Researcher: The target is the Jg21679 protein from Endopterygota: MWAAEFSCVFILFGVTAGGGGWEPLGQPYFDNSTKREATAAVGQPAYLHCRVRNLADRAVSTVSWIRKRDLHILTVGVHTYSSDARFAALHADGSDEWTLRVAPAQPRDSGVYECQVSTEPKISLSFRLTVVG

The starting binder is a nanobody: QVQLVESGGGLVQAGGSLRLSCAASGFTVRNYNMAWYRQAPGKEREWVAAIYGRDGSTRYADSVKGRFTISRDNAKNTVYLQMNSLKPEDTAVYYCNVPVISRSGAVRVYWGQGTQVTVSA

Computed backbone of the complex, before any changes:
Amino acid sequence: MWAAEFSCVFILFGVTAGGGGWEPLGQPYFDNSTKREATAAVGQPAYLHCRVRNLADRAVSTVSWIRKRDLHILTVGVHTYSSDARFAALHADGSDEWTLRVAPAQPRDSGVYECQVSTEPKISLSFRLTVVG
Amino acid sequence: QVQLVESGGGLVQAGGSLRLSCAASGFTVRNYNMAWYRQAPGKEREWVAAIYGRDGSTRYADSVKGRFTISRDNAKNTVYLQMNSLKPEDTAVYYCNVPVISRSGAVRVYWGQGTQVTVSA
């Protein structure tokens, strides 16, 4: 006998007494559709796109790009913290996309990069860049 | 532990100069990338200048290029911002910062408390 589904489906309406302003902010998270691999031709720009949901302006939270092979901080927020001027952080105000650009890309740039959000504990997502040609 | 203390702010007339200092402790300024930011009343904090630890190279926001110079004195473990030809729009609280990465790969950005710069017309 199949479990007669007695509908104990609870769909909770998010009905709150007293109206808005007391609902907690969600925690930041990475978009499930994020592409974790990128390929670029030598001499062309390379882009790694990190999409962070629920970042909200609560955080002086910082999205940082890190080169994993040597643990160098490349960007913090929209600012470059690497002496290599080829690296830039691209972010439009109000968007959830934080893009690392390497221009021009070189074969030595191939490797793993990390997009990190400064939550506690931190969350991060790894990206693999392959530069061909 | 890591601490940054800004000083040297004050009131100055337009066209004047000030030198800000960022005294660092808990790390060696020579080995880290450091930056100056500023925040004017009612505005978001904006980047001003950076000095990079590996090669000592510097970069500036367009609004201050040619007027401001970032430098460091490794013996005093201090980063400086020389501000010349000051304008009323340079009025802000100035902060220095340093991003640090742990062995686990966690980035933490340390900020000073800031120093007020006021440029009167």

Where do they meet?

Modeller: Numbering is sequential along each chain, with no antibody scheme. A target loop presents Tyr81 to the binder's Asn33, Ala35, Tyr37, Tyr52, Asn97 and Pro99. On the target's strands, Ile66, Leu71 and Ile73 form a hydrophobic patch, covered by Ile101 and Val107 of the binder's CDR3 loop. All structures and outcomes here are computed predictions, untested by experiment.

Researcher: What does the first substitution, Ile101Leu in CDR3, do?

Modeller: It is predicted to boost binding, and becomes the reference, the best design so far, on which the next round builds. Leucine stays against the target's Leu71 and Ile73 but leaves Ile66, and binder Tyr52 loses a hydrogen bond to the target's Thr80 backbone. These losses don't explain the gain.

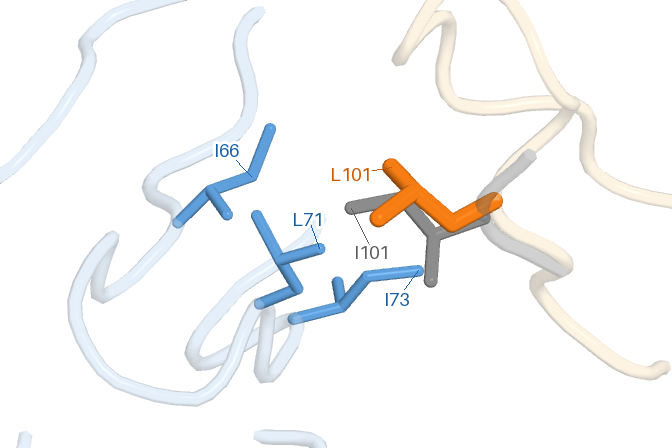
Ile101Leu beside target Ile66, Leu71 and Ile73, with the old side chain gray, the new one orange and target residues blue. Only one of the repeated predictions is pictured each time, with dashes for its possible hydrogen bonds; the text goes by what most predictions agree on, which may be fewer bonds.

Researcher: And Asp55Gly + Val100Ile, in CDR2 and CDR3?

Modeller: The pair boosts predicted binding and joins the reference. Asp55 only grazes target Ser83, and glycine has no stable contact. Either residue at 100 just brushes target Ile73. Binder Tyr52 regains its hydrogen bond, but neither substitution can be credited alone.

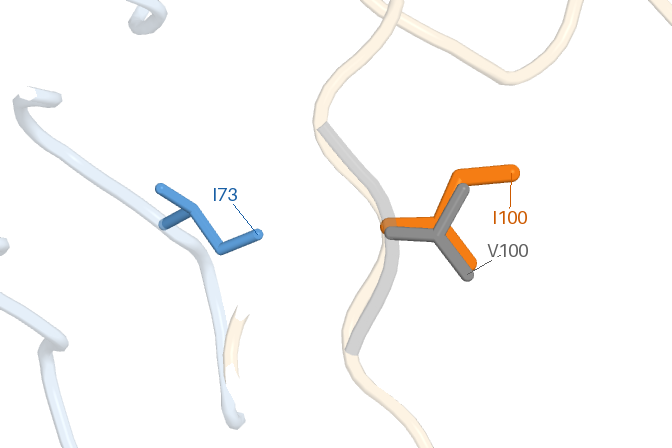
Val100Ile beside target Ile73.

Researcher: What about Tyr52Phe in CDR2?

Modeller: Predicted binding is essentially unchanged, so the reference keeps tyrosine. Removing the hydroxyl breaks the bond to target Thr80, while the ring still lies against target Tyr81, Ser82 and Ser83. That suggests the hydroxyl adds little.

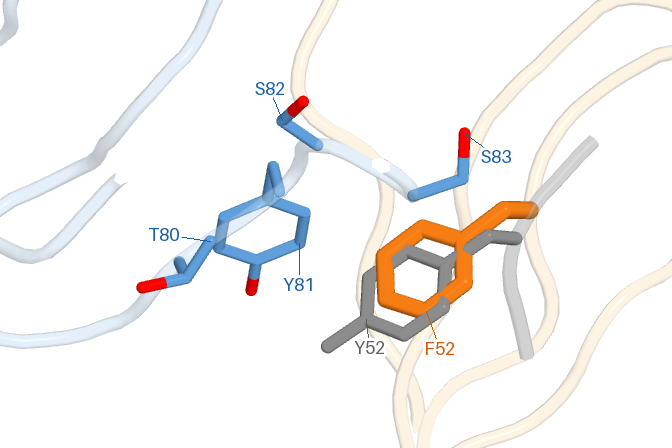
Tyr52Phe with target residues Thr80 to Ser83.

Researcher: How does Arg59His, also in CDR2, fare?

Modeller: It is predicted to diminish binding sharply. In this reference arginine only skims target Thr80, and histidine skims target Ser83. Elsewhere, binder Ala35 and Trp47 lose their contacts with target Tyr81 and His79, respectively, so the cost may come from a disturbed fit around the loop.

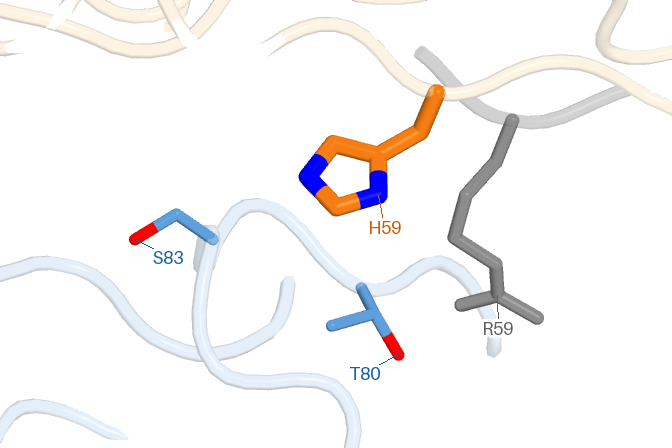
Arg59His near target Thr80 and Ser83.

Researcher: What happens with Pro99Tyr in CDR3?

Modeller: Modelled binding diminishes. Tyrosine meets target Val76 and Tyr81 as proline does, but the binder shifts. Its Asn33 gains a backbone hydrogen bond to target Tyr81, while its Ala35 and Tyr37 lose their hold on that residue, and Tyr37 also leaves target His79. The large ring probably fits only by displacing its neighbours.

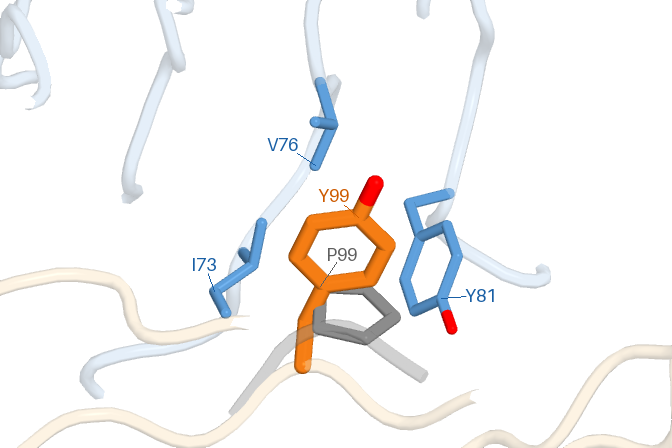
Pro99Tyr with target Ile73, Val76 and Tyr81.

Researcher: And Pro99Ala?

Modeller: This too is predicted to diminish binding. Alanine still touches target Tyr81 but no longer reaches Val76, and binder Ala35 parts from Tyr81. Proline's compact ring may both fill the space and steady the backbone.

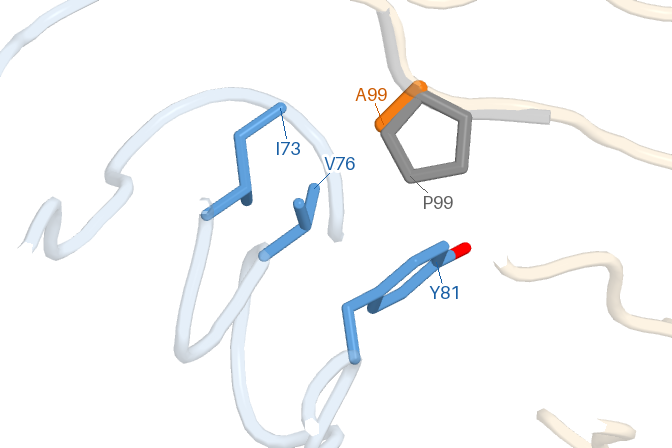
Pro99Ala with target Ile73, Val76 and Tyr81.

Researcher: What does Tyr52Asn do?

Modeller: It diminishes predicted binding. Of the target's Thr80 to Ser83 stretch, asparagine keeps only Ser83. Binder Arg59 picks up a hydrogen bond to the Thr80 backbone, apparently too little to replace the ring.

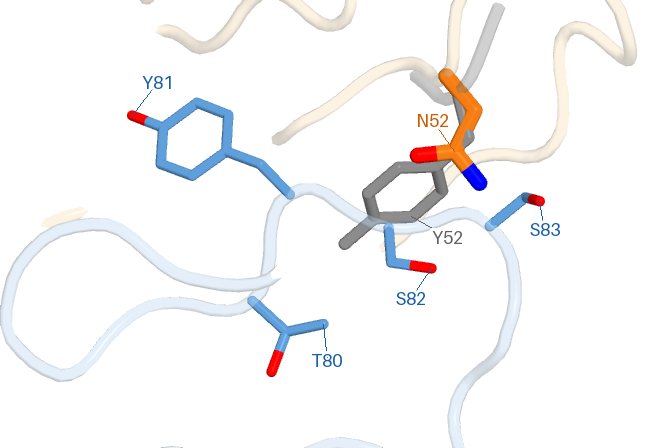
Tyr52Asn beside target residues Thr80 to Ser83.

Researcher: How about Tyr52Leu + Ser104Arg?

Modeller: Together they are expected to diminish binding greatly. Leucine retains target Tyr81 and Ser83 but loses Ser82 and the Thr80 bond. In CDR3, residue 104 hardly reaches target Lys122 either way. Poorer loop coverage or repulsion between arginine and lysine could contribute, and this round cannot separate them.

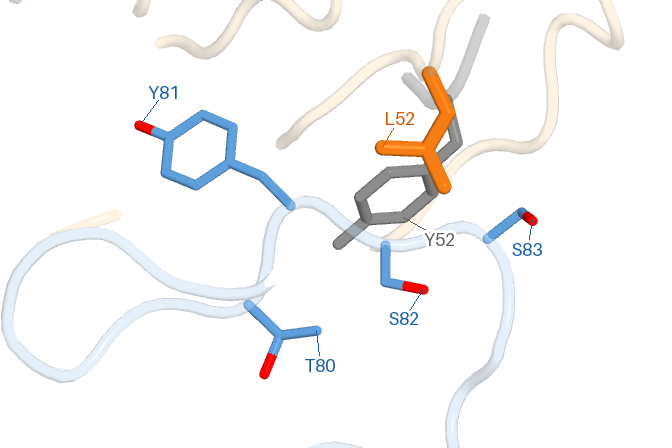
Tyr52Leu with target residues Thr80 to Ser83.

Researcher: What comes of Asn33Leu in CDR1?

Modeller: Binding is predicted to diminish. Leucine still rests against target Tyr81, but its hydrocarbon side chain cannot make asparagine's hydrogen bond to that residue's backbone, which probably leaves a polar group without a partner.

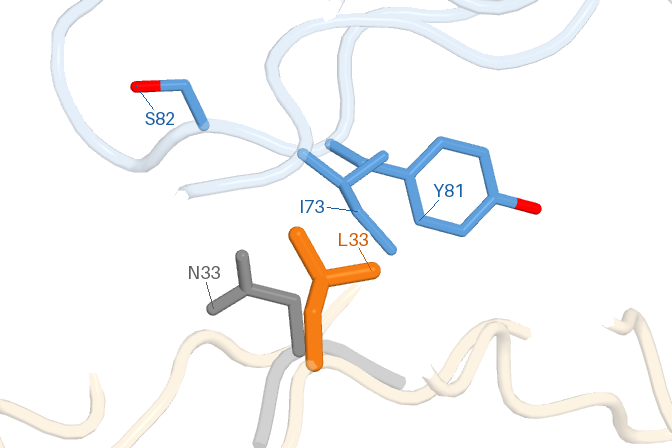
Asn33Leu near target Ile73, Tyr81 and Ser82.

Researcher: And Asn33Ser?

Modeller: Serine is predicted to boost binding and enters the reference. It preserves both the packing and the backbone hydrogen bond with target Tyr81. The contacts alone don't explain the gain, though a shorter side chain may make the bond with less crowding.

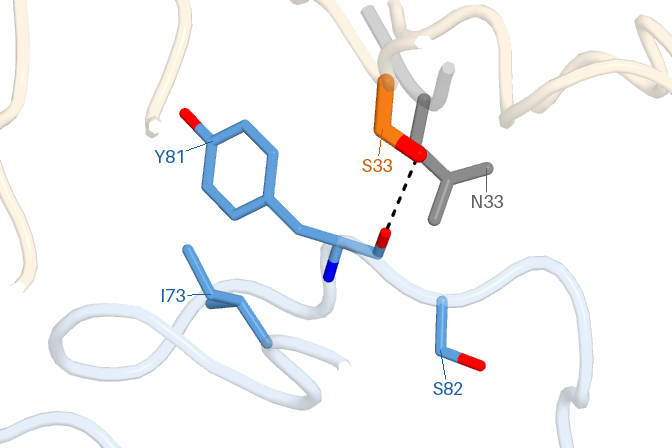
Asn33Ser near target Ile73, Tyr81 and Ser82.

Researcher: What does Gly105Trp do in CDR3?

Modeller: It leaves predicted binding about level, so glycine stays. The backbone hydrogen bond to target Gln116 persists and tryptophan reaches target Leu71, but binder Val107 stops packing against Gln116. The changes may cancel.

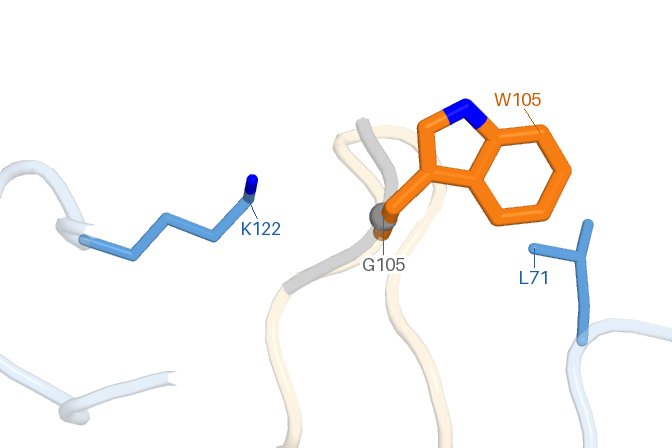
Gly105Trp with target Leu71 and Lys122.

Researcher: How does Tyr52Phe behave with Ser33 in place?

Modeller: Again, modelled binding hardly moves, and tyrosine remains. In this reference it already lacks the bond to target Thr80, and both rings cover target Tyr81, Ser82 and Ser83. Binder Val107 loses its packing with target Gln116, at no evident cost.

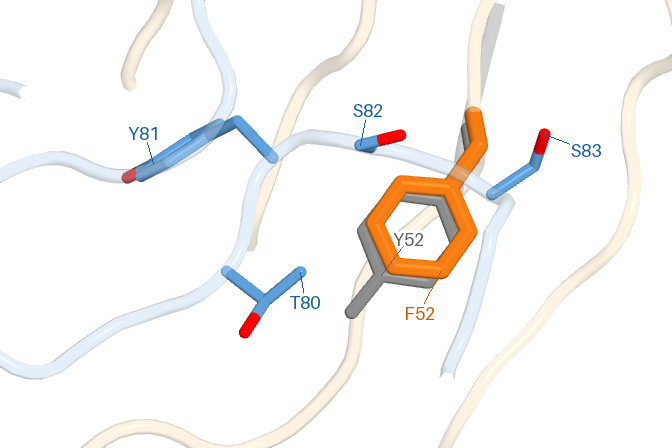
Tyr52Phe beside target residues Thr80 to Ser83.

Researcher: What about Arg59Tyr + Gly105Met?

Modeller: The prediction is for strongly diminished binding. Tyrosine keeps contact with target Ala85 but loses the hydrogen bond that arginine now makes to the target's Ser82 backbone. Methionine adds target Leu71 while retaining the Gln116 bond, and binder Tyr52 gains contact with target Thr80. Losing arginine is a plausible cause, but neither substitution is isolated.

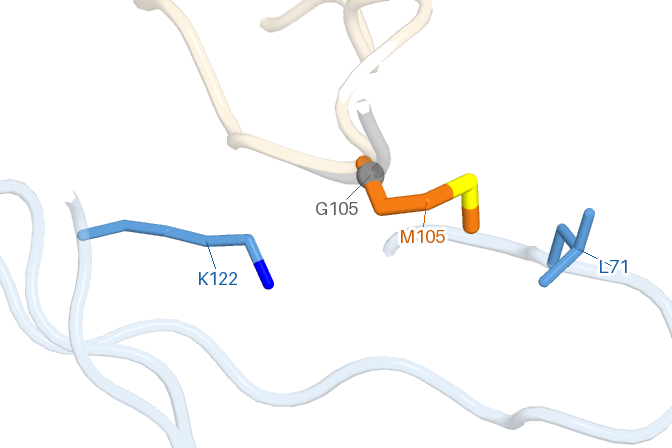
Gly105Met with target Leu71 and Lys122.

Researcher: And Tyr52Ser?

Modeller: It is expected to diminish binding. Serine touches target Ser83 but loses Tyr81 and Ser82, probably being too short to span them. A new contact between binder Arg59 and target Thr80 does not make up the difference.

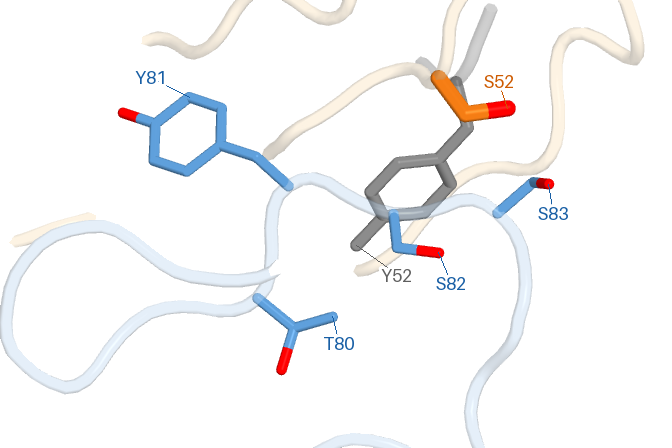
Tyr52Ser with target residues Thr80 to Ser83.

Researcher: How does Pro99Leu fare?

Modeller: Predicted binding diminishes steeply, although leucine keeps target Val76 and Tyr81 and adds Ile73. The contacts don't account for this. Since alanine and tyrosine also fall short, proline's shape or backbone constraint may be what counts.

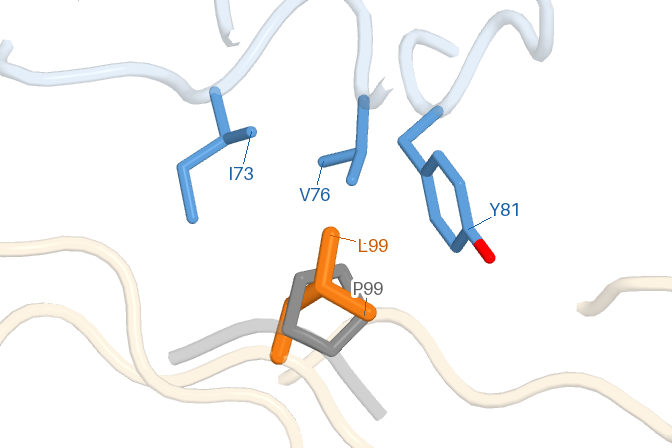
Pro99Leu with target Ile73, Val76 and Tyr81.

Researcher: What does Tyr52Asn do on the Ser33 reference?

Modeller: Here it is predicted to diminish binding greatly. Asparagine keeps target Ser83 and bonds to the Ser82 backbone, but gives up packing against Tyr81 and Ser82. Binder Arg59 gains a bond to the target's Thr80 backbone, and binder Leu101 reaches target Ile66. Extra hydrogen bonds seem a poor exchange for the ring.

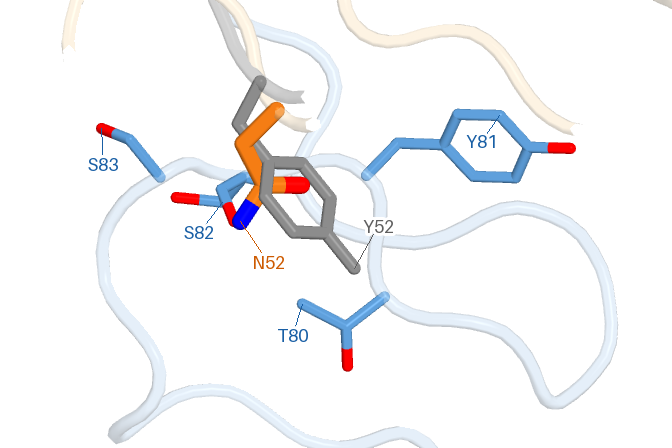
Tyr52Asn with target residues Thr80 to Ser83.

Researcher: And Tyr52Glu?

Modeller: Computed binding is much diminished. Glutamate holds target Ser83 while losing Tyr81 and Ser82, and binder Arg59 gains target Thr80. That matches serine's pattern, so the larger penalty may reflect the cost of partly burying a charge.

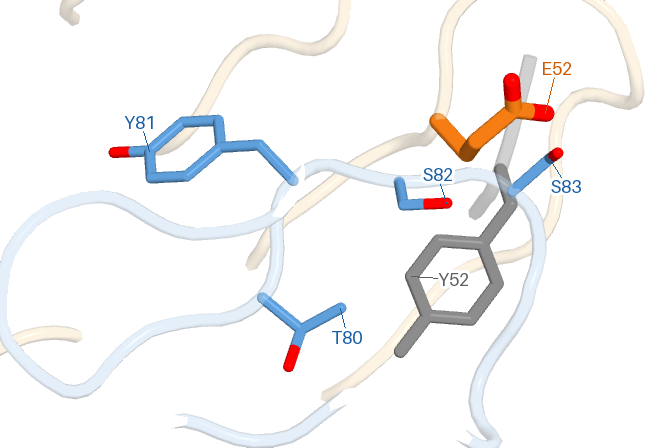
Tyr52Glu beside target residues Thr80 to Ser83.

Researcher: Which design comes out best overall?

Modeller: The one carrying Asn33Ser + Asp55Gly + Val100Ile + Ile101Leu. Together these are predicted to boost binding greatly over the start, and the interface is modelled with confidence. Its sequence is: QVQLVESGGGLVQAGGSLRLSCAASGFTVRNYSMAWYRQAPGKEREWVAAIYGRGGSTRYADSVKGRFTISRDNAKNTVYLQMNSLKPEDTAVYYCNVPILSRSGAVRVYWGQGTQVTVSA

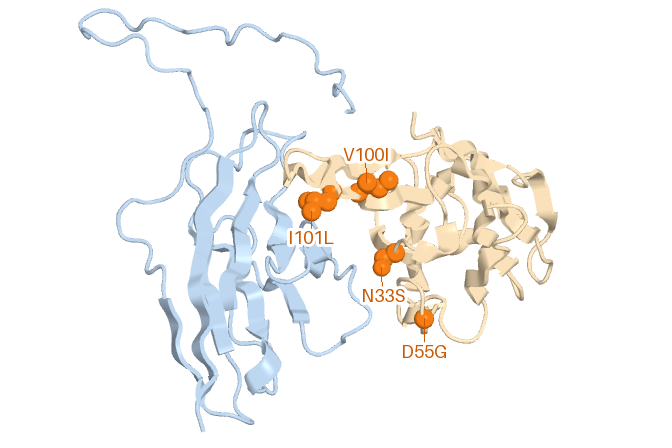
The final complex, with the target pale blue, the binder pale orange and side chains that differ from the start as orange spheres.

Researcher: So what does this target want from a binder?

Modeller: The predictions favor a close fit around target Tyr81. On the binder, that means a small hydrogen-bonding residue at 33, with serine ahead of asparagine, proline at 99, and an aromatic ring at 52, either tyrosine or phenylalanine. Arginine is preferred at 59, beside target Ser82 and Ala85. Binder Tyr37 and Asn97 hydrogen-bond to Tyr81, Ala35 lies against it, and Trp47 meets target His79, though no round varies these four.

Over the strands, the predictions favor binder Leu101 against target Leu71 and Ile73. Binder Val107 covers more of that patch, and the backbones of 105 and 107 bond to target Gln116, with no apparent benefit from bulk at 105. Binder Gly55 and Ile100 are supported only as a pair.

They argue against leucine at 33, small polar or acidic residues at 52, histidine at 59, and exchanging Pro99 for alanine, leucine or tyrosine, even where the replacement touches more of the target.